Side-chain replacements in an antibody Fv designed against a Thermoprotei transcription elongation factor

A lysine flanked by aspartates projects from a helix at the centre of this site on a Thermoprotei transcription elongation factor. A strand and a glycine-rich loop lie nearby. All structures and outcomes described here are computed, and real binding may differ.

Target sequence: MGRRKKRKKVVPKVVKRLPKIFLCPNCGRQSLSIAMTPIEGSDYSEAVARCGECGLCIKVVVPKLYQPVDAYGKVIDIFESFEGDIEEAISRNECIGGGANTNEPGESGEVPP

Starting Fv: VH: EVQLEQSGAELMKPGASVKISCKATGYTFTDYFMEWIKQRPGHSLEWIGEINPKRGTTYYNEKVKGKVTFTADASSNTAYMQLSSLTSEDSAVYYCARWVQRPHYWGQGTTLTVSS VL: DIELTQSPATLSVTPGDSVSLSCRASQSVSSYLHWYQQKSHESPRLLIKYASKLHSGIPSRFSGSGSGTDFTLSINSVETEDFGVYFCQQNFIPQVTFGGGTKLDIK

The predicted pose of the binder on its target:
Amino acid sequence: MGRRKKRKKVVPKVVKRLPKIFLCPNCGRQSLSIAMTPIEGSDYSEAVARCGECGLCIKVVVPKLYQPVDAYGKVIDIFESFEGDIEEAISRNECIGGGANTNEPGESGEVPP
Amino acid sequence: EVQLEQSGAELMKPGASVKISCKATGYTFTDYFMEWIKQRPGHSLEWIGEINPKRGTTYYNEKVKGKVTFTADASSNTAYMQLSSLTSEDSAVYYCARWVQRPHYWGQGTTLTVSS
Amino acid sequence: DIELTQSPATLSVTPGDSVSLSCRASQSVSSYLHWYQQKSHESPRLLIKYASKLHSGIPSRFSGSGSGTDFTLSINSVETEDFGVYFCQQNFIPQVTFGGGTKLDIK
């Protein structure tokens, strides 16, 4: 009875380990990850989208029950509406958009062309 | 070109239910949230909520929770709003809209009249 | 919820006048404040998005300013086609709200 390989125990739910990676709207690579953090005392979450390739960072406040794919739709809306210099925001390591939790002084949240 | 075409005017009795449709053309229906807005005569606009047609995810204005149900049919590119237990306070023009993206689009509105 | 308070409720002007319409939020909405025009029996029309961005096809006599809690829509030299109701709207938080509107009437 040496080694038994319960290899088929790899469940069909392997999908539950899939990374939540999306197409980055700035660089076009499949490298945008979205982290969802509940906001204390509210029915909302902050979604933070970060691209590991180009450094894009976008924050948006969404309903608490939204999933990363729902947040991604809102992230794309912010990106397409942003008027500022994306590359400058990236170079400053700053996130675009945001809610009450944004740390972007000045021109943050501006509408893109 | 993007168009949001809504179903026609409705005349309903109190206590009934109604389903208003919004058919989208000119874009990929499942890529964008659909918004619903109410406007009573002589009043401001009131946001009712939104649906993500991709998953059917919904989010409602807290003031209308229990009154309204959104659905979407990707095969017909149509979003639906159902109003239940109608009262005279539900008499309004109802709009569907896609307003965050460029360009912004509104349906033509659906007039709902609820009278005894 | 974030309340948006518009003032004045009604503004009567002569064509050629310049006007400013106020929208104040009960808490910061950053720049997530948009302006709409609605004429009688029509759907609303987007004028200004994200506080200050003129929407495509909107005449340059319209402009917007502000951030946080205080916002202004300005119309330089009002034309007869500008009469109607103006609404502000925020989507900074998921519970979207509109202001009560400002009616721009001919004097």
């Amino acid at each position: 009875m040496g080694r038994r390989k319960k290899r088929k125990k790899v469940v069909p739910k392997v999908v539950k380990r899939l990374p939540k990676i999306f197409l980055c709207p700035n660089c076009g690579r499949q490298s945008l990850s979205i982290a969802m953090t509940p906001i204390e005392g509210s029915d909302y979450s902050e979604a933070v989208a970060r691209c590991g390739e180009c450094g894009l960072c976008i924050k948006v406040v969404v309903p608490k029950l939204y999933q990363p794919v729902d947040a991604y739709g809102k992230v794309i809306d912010i990106f397409e509406s942003f008027e500022g210099d994306i590359e400058e925001a990236i170079s400053r390591n700053e996130c675009i958009g945001g809610g009450a939790n944004t740390n972007e002084p000045g021109e943050s949240g501006e509408v893109p062309p | 070109e993007v168009q949001l075409e809504q179903s026609g005017a409705e005349l309903m009795k109190p206590g009934a239910s109604v389903k208003i449709s919004c058919k989208a053309t000119g874009y990929t229906f499942t890529d964008y949230f659909m918004e619903w807005i109410k406007q009573r005569p002589g009043h401001s606009l009131e946001w009712i909520g939104e649906i993500n047609p991709k998953r059917g995810t919904t989010y409602y204005n807290e003031k209308v929770k229990g009154k309204v149900t959104f659905t979407a049919d990707a095969s017909s590119n149509t979003a639906y709003m159902q109003l239940s237990s109608l009262t005279s306070e539900d008499s309004a023009v109802y709009y569907c809209a896609r307003w965050v993206q460029r360009p912004h689009y509104w349906g033509q509105g659906t007039t709902l009249t609820v009278s005894s | 919820d974030i309340e948006l308070t518009q003032s004045p409720a009604t503004l009567s002007v002569t064509p050629g006048d310049s006007v400013s319409l106020s929208c104040r939020a009960s808490q910061s909405v950053s720049s997530y404040l948009h302006w709409y025009q609605q004429k009688s029996h029509e759907s609303p029309r987007l004028l200004i998005k994200y506080a200050s961005k003129l929407h495509s096809g909107i005449p340059s006599r319209f402009s917007g300013s502000g951030s946080g809690t205080d916002f202004t829509l300005s119309i330089n030299s009002v034309e007869t086609e500008d009469f109607g109701v103006y609404f502000c709207q925020q989507n900074f938080i998921p519970q979207v709200t509109f202001g009560g509107g400002t009616k721009l009437d001919i004097k």

Numbering is sequential along each chain, not by an antibody scheme. Initially, the heavy chain surrounds target Y66, D70 and K74, while light-chain CDR-L3 reaches the strand at target V61 to P63. Each step modifies the baseline, the best design so far.

Light-chain F92Y/Q95L leaves the Fv an equally good predicted binder. The tyrosine keeps the phenylalanine's contact with target A100, hydrogen bonds to that residue's backbone and also reaches G99. Position 95 only grazes target Y44, as either glutamine or leucine. Elsewhere, a hydrogen bond to target E80 appears while packing against D77, S81 and E83 is lost, so gains and losses may cancel. The baseline is unchanged.

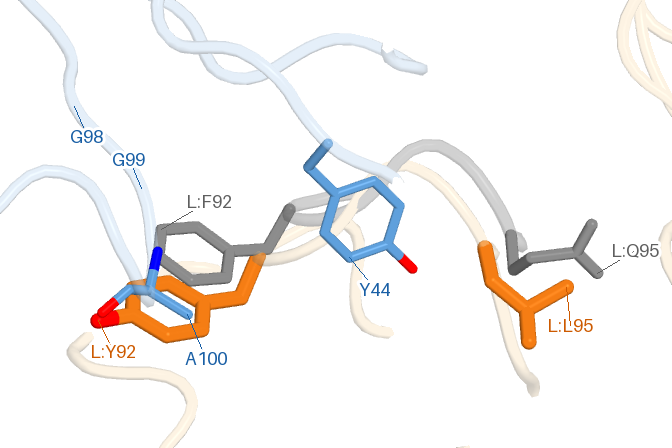
Light-chain F92Y/Q95L near target Y44, G99 and A100, with old side chains gray, new ones orange and target residues blue. Throughout, dashed lines are the polar contacts of just the one model drawn; a bond that most other predictions lack is treated as absent in the text.

Relative to the baseline, light-chain S30T/K53E does not appreciably alter the predicted association. Position 30 makes no lasting contact in either form. The new glutamate in CDR-L2 rests against target E83, as the lysine did, but brings like charges together. Exposure to solvent may soften that repulsion. Neither replacement is kept.

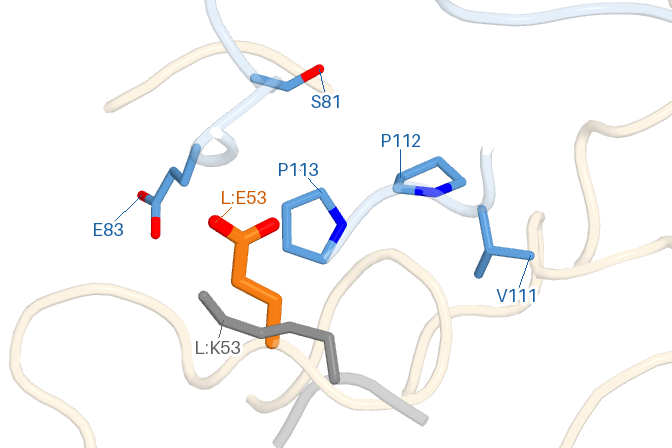
Light-chain K53E near target S81 and E83.

Heavy-chain W99G/V100A is predicted to bind better. In CDR-H3, W99 had no stable contact and V100 made a backbone hydrogen bond to target S81. The pose now shifts: G99 brushes target D77, and A100 lies against K74 and D77, bonding to the latter through its backbone. Heavy-chain D31 and Y32 also settle onto the helix, although heavy-chain E35 loses its salt bridge to target K74. Smaller side chains plausibly allow a closer approach, but their contributions cannot be separated. The pair enters the baseline.

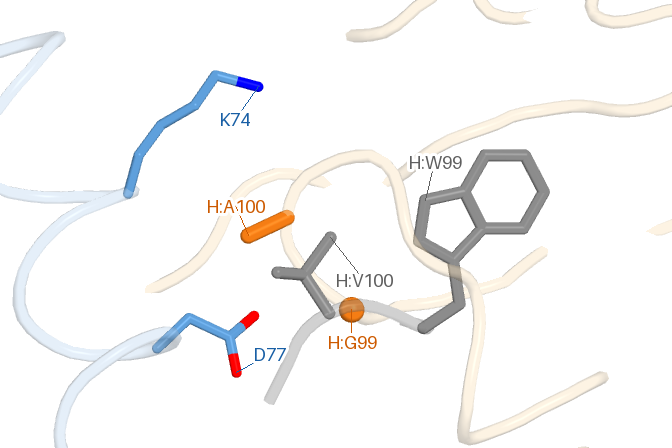
Heavy-chain W99G/V100A at target K74 and D77, with the old binder superposed on the new pose.

In the modelled complex, the heavy-chain G99Y variant binds less favorably than the baseline. Like glycine, the tyrosine makes only marginal contact with target D77. The pose moves, restoring the heavy-chain E35 salt bridge but breaking the one between heavy-chain R98 and target D77, and reducing CDR-H1 packing on the helix. The ring appears to displace its neighbors without contributing much itself. Glycine stays.

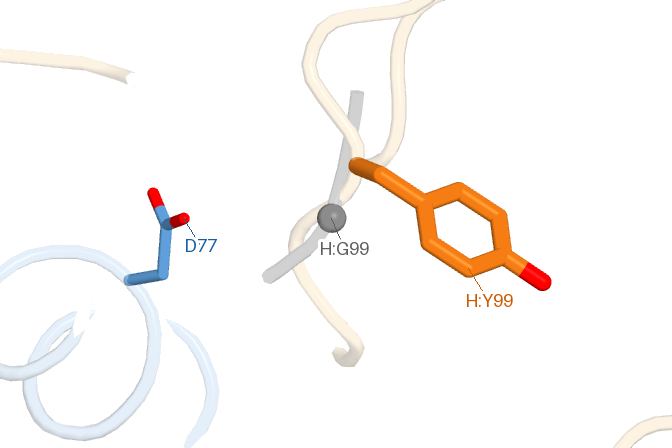
Heavy-chain G99Y beside target D77.

The Fv bearing light-chain Y50W is expected to hold the target less well than the baseline. This CDR-L2 tyrosine has no persistent contact in the baseline, and tryptophan only just reaches target S81. The pose shifts and heavy-chain D31 leaves target I76, suggesting that the larger ring disturbs the fit across the interface. Tyrosine is retained.

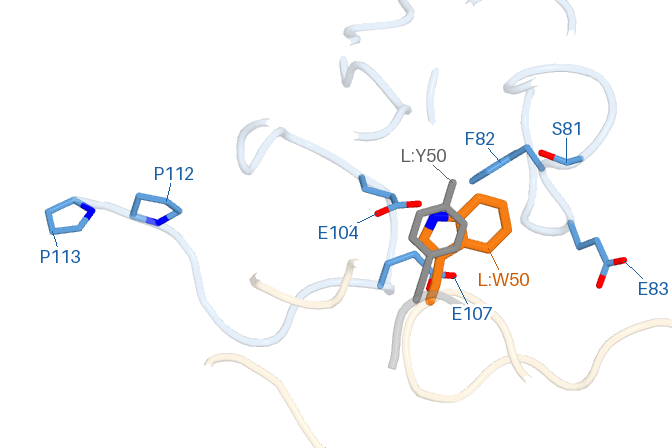
Light-chain Y50W near target S81, F82 and E83.

For the light-chain P94F variant, predicted binding deteriorates sharply. The CDR-L3 proline nestles against target Y44, V61, V62 and P63, a largely nonpolar patch. With phenylalanine, the complex cannot be placed reliably, so the new contacts are unknown. The aromatic ring may be too large, or the loop may need proline's backbone constraint. The replacement is discarded.

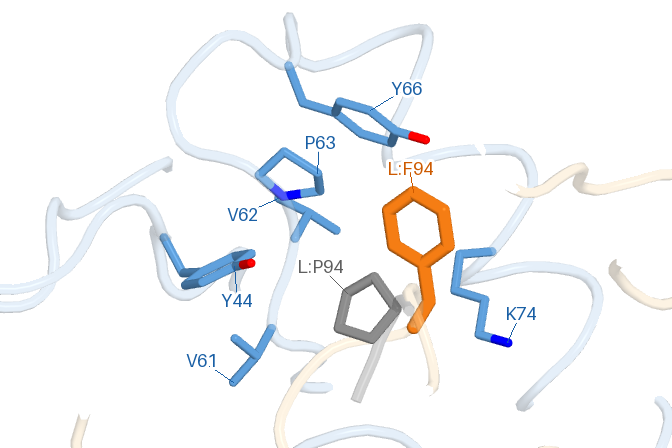
Light-chain P94F with target Y44, V61, V62 and P63.

Light-chain P94I leaves the Fv a much weaker predicted binder. No dependable arrangement emerges to replace the proline's contacts with target Y44 and V61 to P63. Since both an aliphatic and an aromatic side chain fare poorly, hydrophobicity alone seems insufficient, and proline's compact, rigid shape probably matters. Proline stays.

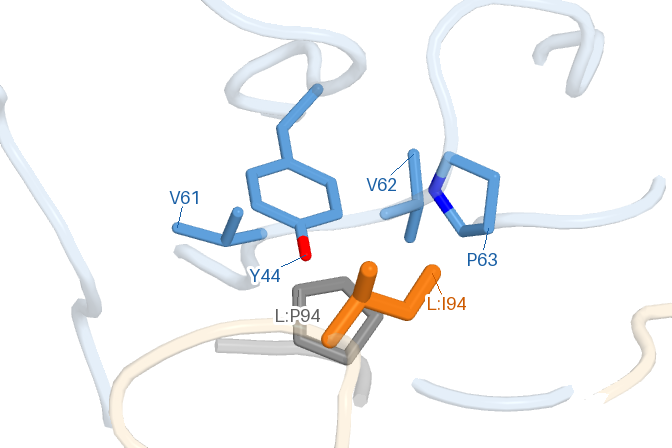
Light-chain P94I superposed on the earlier pose, beside target Y44, V61, V62 and P63.

Relative to the baseline, light-chain S30T alone leaves the computed association essentially unaltered. Neither serine nor threonine at this CDR-L1 position engages the target consistently, so the extra methyl group seems to have nothing to act on. Serine is retained.

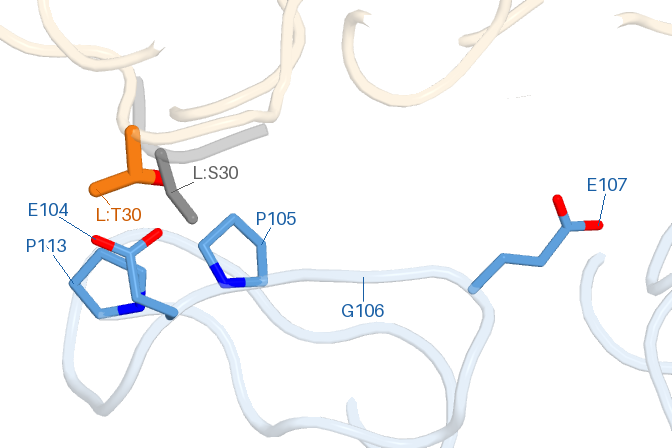
Light-chain S30T with target E104, P105, G106 and E107.

Light-chain Y32R is predicted to bind far worse. The CDR-L1 tyrosine lies against target G98 and G99, where the absence of side chains exposes the backbone. Arginine exchanges this packing for a hydrogen bond to the backbone of G97. The pose shifts, and the heavy chain loses both its R98 salt bridge to target D77 and its D31 contact with target I76. A long, charged side chain may be hard to accommodate here. The baseline stands.

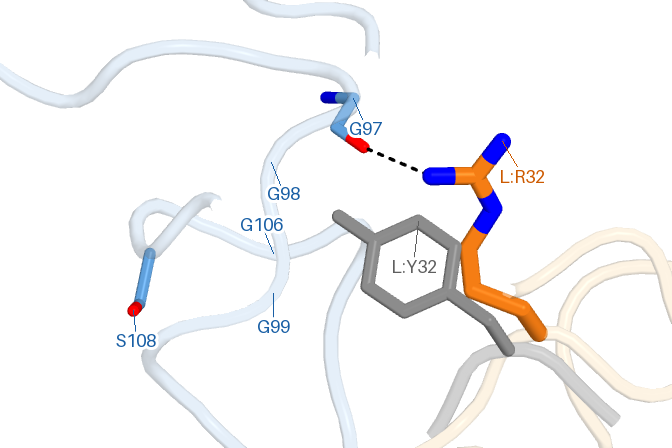
Light-chain Y32R against target G97, G98 and G99.

In the modelled complex, the light-chain F92Y variant binds more favorably than the baseline. Phenylalanine touches target A100, whereas tyrosine covers G99 as well and forms a main-chain hydrogen bond with A100. That bond does not involve the hydroxyl, so the benefit may come from better seating against the loop. The earlier neutral result included light-chain Q95L and preceded the CDR-H3 changes, and either difference could account for the contrast. Y92 is carried forward.

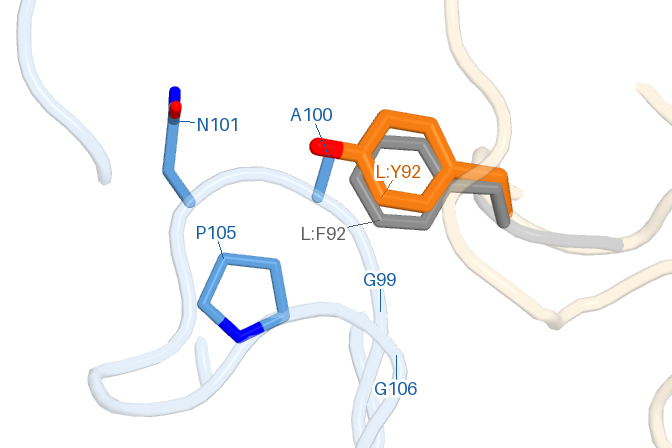
Light-chain F92Y near target G99, A100 and N101.

The Fv bearing heavy-chain N52F is expected to grip the target better than the baseline. The CDR-H2 asparagine hydrogen bonds to target D70, while phenylalanine instead spreads over V69, D70 and G73. A glycine in a helix leaves a shallow hollow that a flat ring can cover, which plausibly outweighs the lost bond. Heavy-chain Q101 also gains a hydrogen bond to the target V61 backbone. F52 joins the baseline.

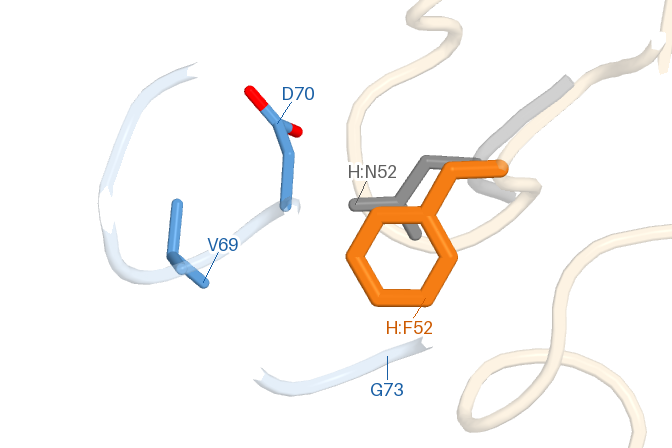
Heavy-chain N52F over target V69, D70 and G73.

For the heavy-chain Y59R variant, modelled binding deteriorates severely. The CDR-H2 tyrosine packs against target P63 and Y66, but arginine keeps only the P63 contact. Proline and tyrosine rings are good partners for an aromatic face, which a flexible, charged side chain probably mimics poorly. The replacement is not kept.

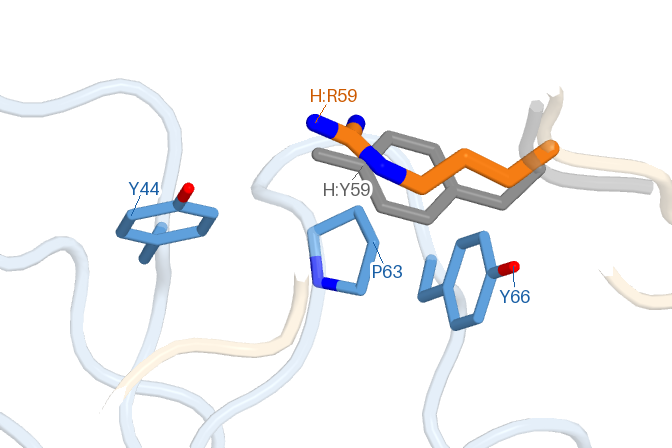
Heavy-chain Y59R near target Y44, P63 and Y66.

Light-chain Y32N leaves the Fv a stronger predicted binder. In the current baseline, the tyrosine rests on target G98 and G99 and hydrogen bonds to the G97 and G99 backbone. Asparagine instead bonds to the G98 backbone. Light-chain Y50 now reaches target G97, and heavy-chain Q101 and H104 engage target K74 and S81, respectively, although the heavy-chain E35 salt bridge and a contact with target E83 disappear. Unlike arginine, a short neutral amide may satisfy the loop while letting its neighbors close in. N32 is adopted.

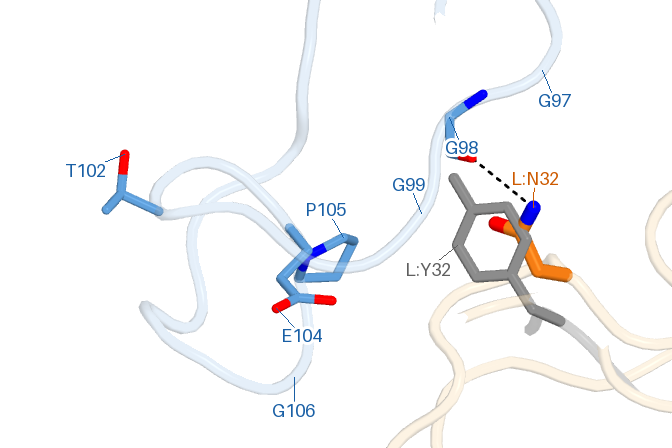
Light-chain Y32N beside target G97, G98 and G99.

Relative to the baseline, heavy-chain G99R greatly weakens the predicted association. The glycine now makes a backbone hydrogen bond to target D77, whereas arginine scarcely meets that residue despite its opposite charge. The heavy-chain R98 salt bridge to target D77 is lost, as is heavy-chain Y32 packing on the helix. Together with the tyrosine result, this suggests that bulk is the difficulty at position 99. Glycine remains.

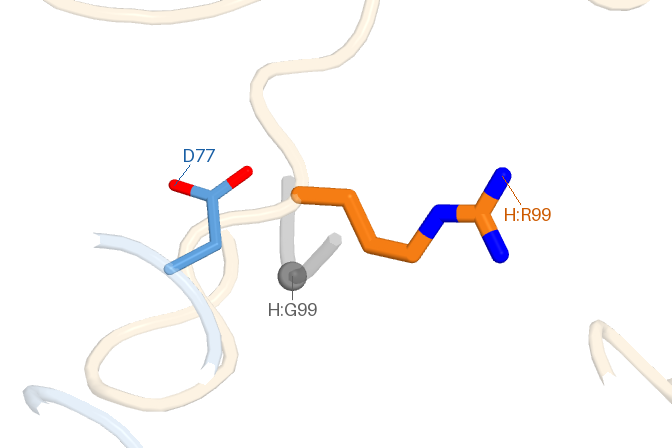
Heavy-chain G99R beside target D77.

Heavy-chain T57A with light-chain P94V is predicted to bind far worse. Alanine still touches target Y66 but gives up the threonine's packing and hydrogen bond with D70. Valine reaches the same target residues as proline, Y44 and V61 to P63, although light-chain I93 leaves Y44 and light-chain Y50 leaves G97. The missing hydroxyl, the loss of proline's rigidity or both could be responsible. Neither replacement is kept.

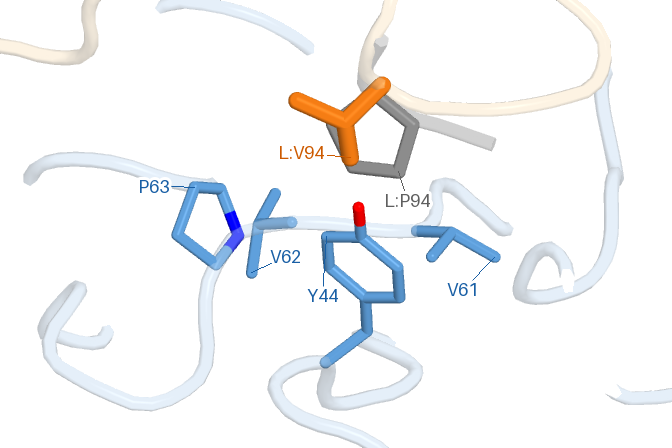
Light-chain P94V against target Y44, V61, V62 and P63.

In the modelled complex, the heavy-chain Y59K variant binds much less favorably than the baseline. Lysine touches target P63 and Y66 just as tyrosine does, so the local contacts do not explain the size of the effect. More distant contacts with target S81 and G97 are lost. As with arginine, a thin cationic chain may be a poor substitute for a broad ring. Tyrosine stays.

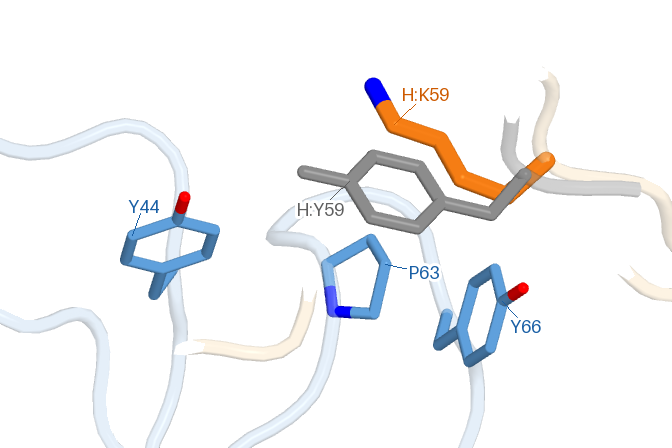
Heavy-chain Y59K near target Y44, P63 and Y66.

The Fv bearing heavy-chain R102Y is expected to adhere less well than the baseline. The CDR-H3 arginine hydrogen bonds to target S81, while tyrosine merely rests against it. Neighboring heavy-chain Q101 loses its hydrogen bonds to target K74 and the V61 backbone and touches I78 instead. The new packing apparently does not compensate for these polar interactions. Arginine is retained.

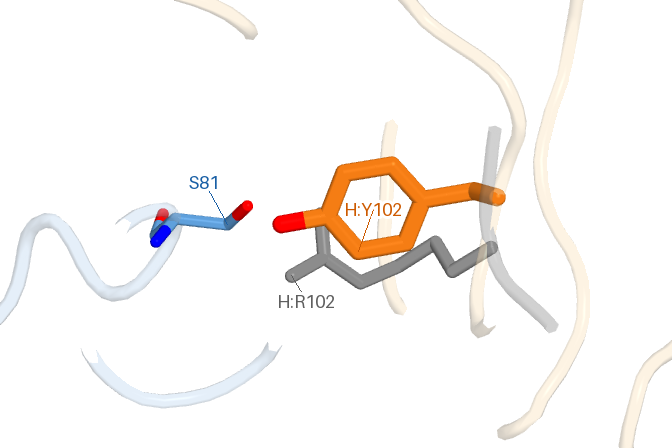
Heavy-chain R102Y at target S81.

For the heavy-chain Y32L variant, computed binding deteriorates markedly. The CDR-H1 tyrosine spans target I76, D77 and E80 and hydrogen bonds to E80. Leucine keeps I76 and D77 but has neither the reach nor the hydroxyl to engage E80. Heavy-chain G99 and Q101 also lose hydrogen bonds to the target, suggesting that the tyrosine helps position CDR-H3. The baseline is unchanged.

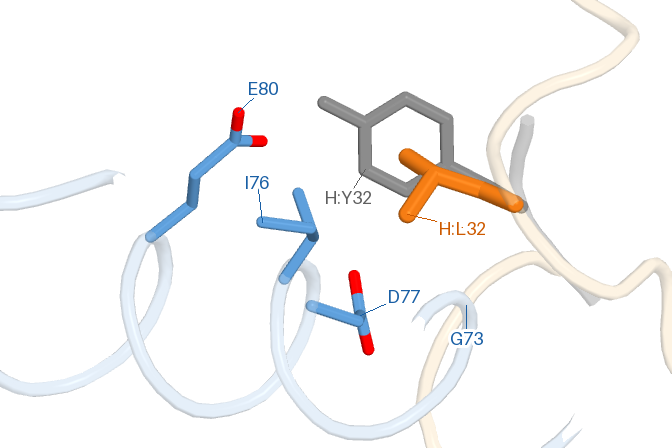
Heavy-chain Y32L along target G73, I76, D77 and E80.

The best design carries heavy-chain N52F/W99G/V100A and light-chain Y32N/F92Y. It is predicted to bind far better than the starting Fv, with a confidently modelled interface.

Final Fv: VH: EVQLEQSGAELMKPGASVKISCKATGYTFTDYFMEWIKQRPGHSLEWIGEIFPKRGTTYYNEKVKGKVTFTADASSNTAYMQLSSLTSEDSAVYYCARGAQRPHYWGQGTTLTVSS VL: DIELTQSPATLSVTPGDSVSLSCRASQSVSSNLHWYQQKSHESPRLLIKYASKLHSGIPSRFSGSGSGTDFTLSINSVETEDFGVYFCQQNYIPQVTFGGGTKLDIK

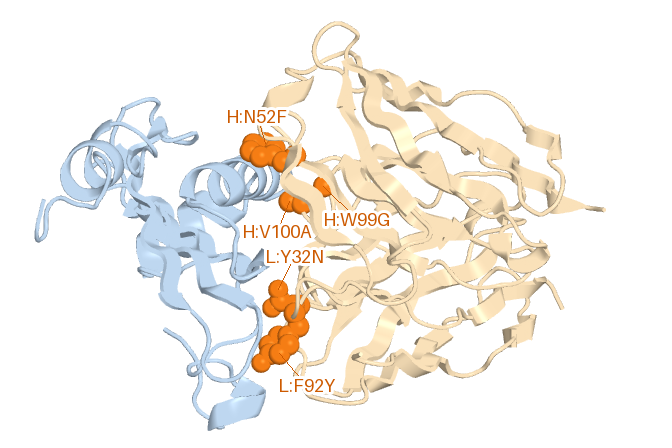
The final complex, with the target pale blue, the Fv pale orange and side chains that differ from the start as orange spheres.

The predictions favor a binder that covers the target helix with aromatic rings and pairs its charges. Heavy-chain F52 covers target G73, heavy-chain Y59 meets target P63 and Y66, and heavy-chain Y32 extends from target I76 to E80. Among the polar partners, heavy-chain R55 and T57 engage target D70, heavy-chain E50 and Q101 engage target K74, heavy-chain R98 pairs with target D77 and E80, and heavy-chain R102 bonds to target S81. Small residues at heavy-chain 99 and 100 appear to let this surface close.

On the light chain, the predictions favor proline at 94 against the target strand, and tyrosine at 92 with a short neutral amide at 32 against the glycine-rich loop. They disfavor bulk at heavy-chain 99, tryptophan at light-chain 50, larger hydrophobic residues at light-chain 94, and leucine at heavy-chain 32 or tyrosine at heavy-chain 102, where hydrogen bonds are lost. Although the helix is acidic, they also disfavor added positive charge at heavy-chain 59 and 99 and light-chain 32, where shape seems to matter more.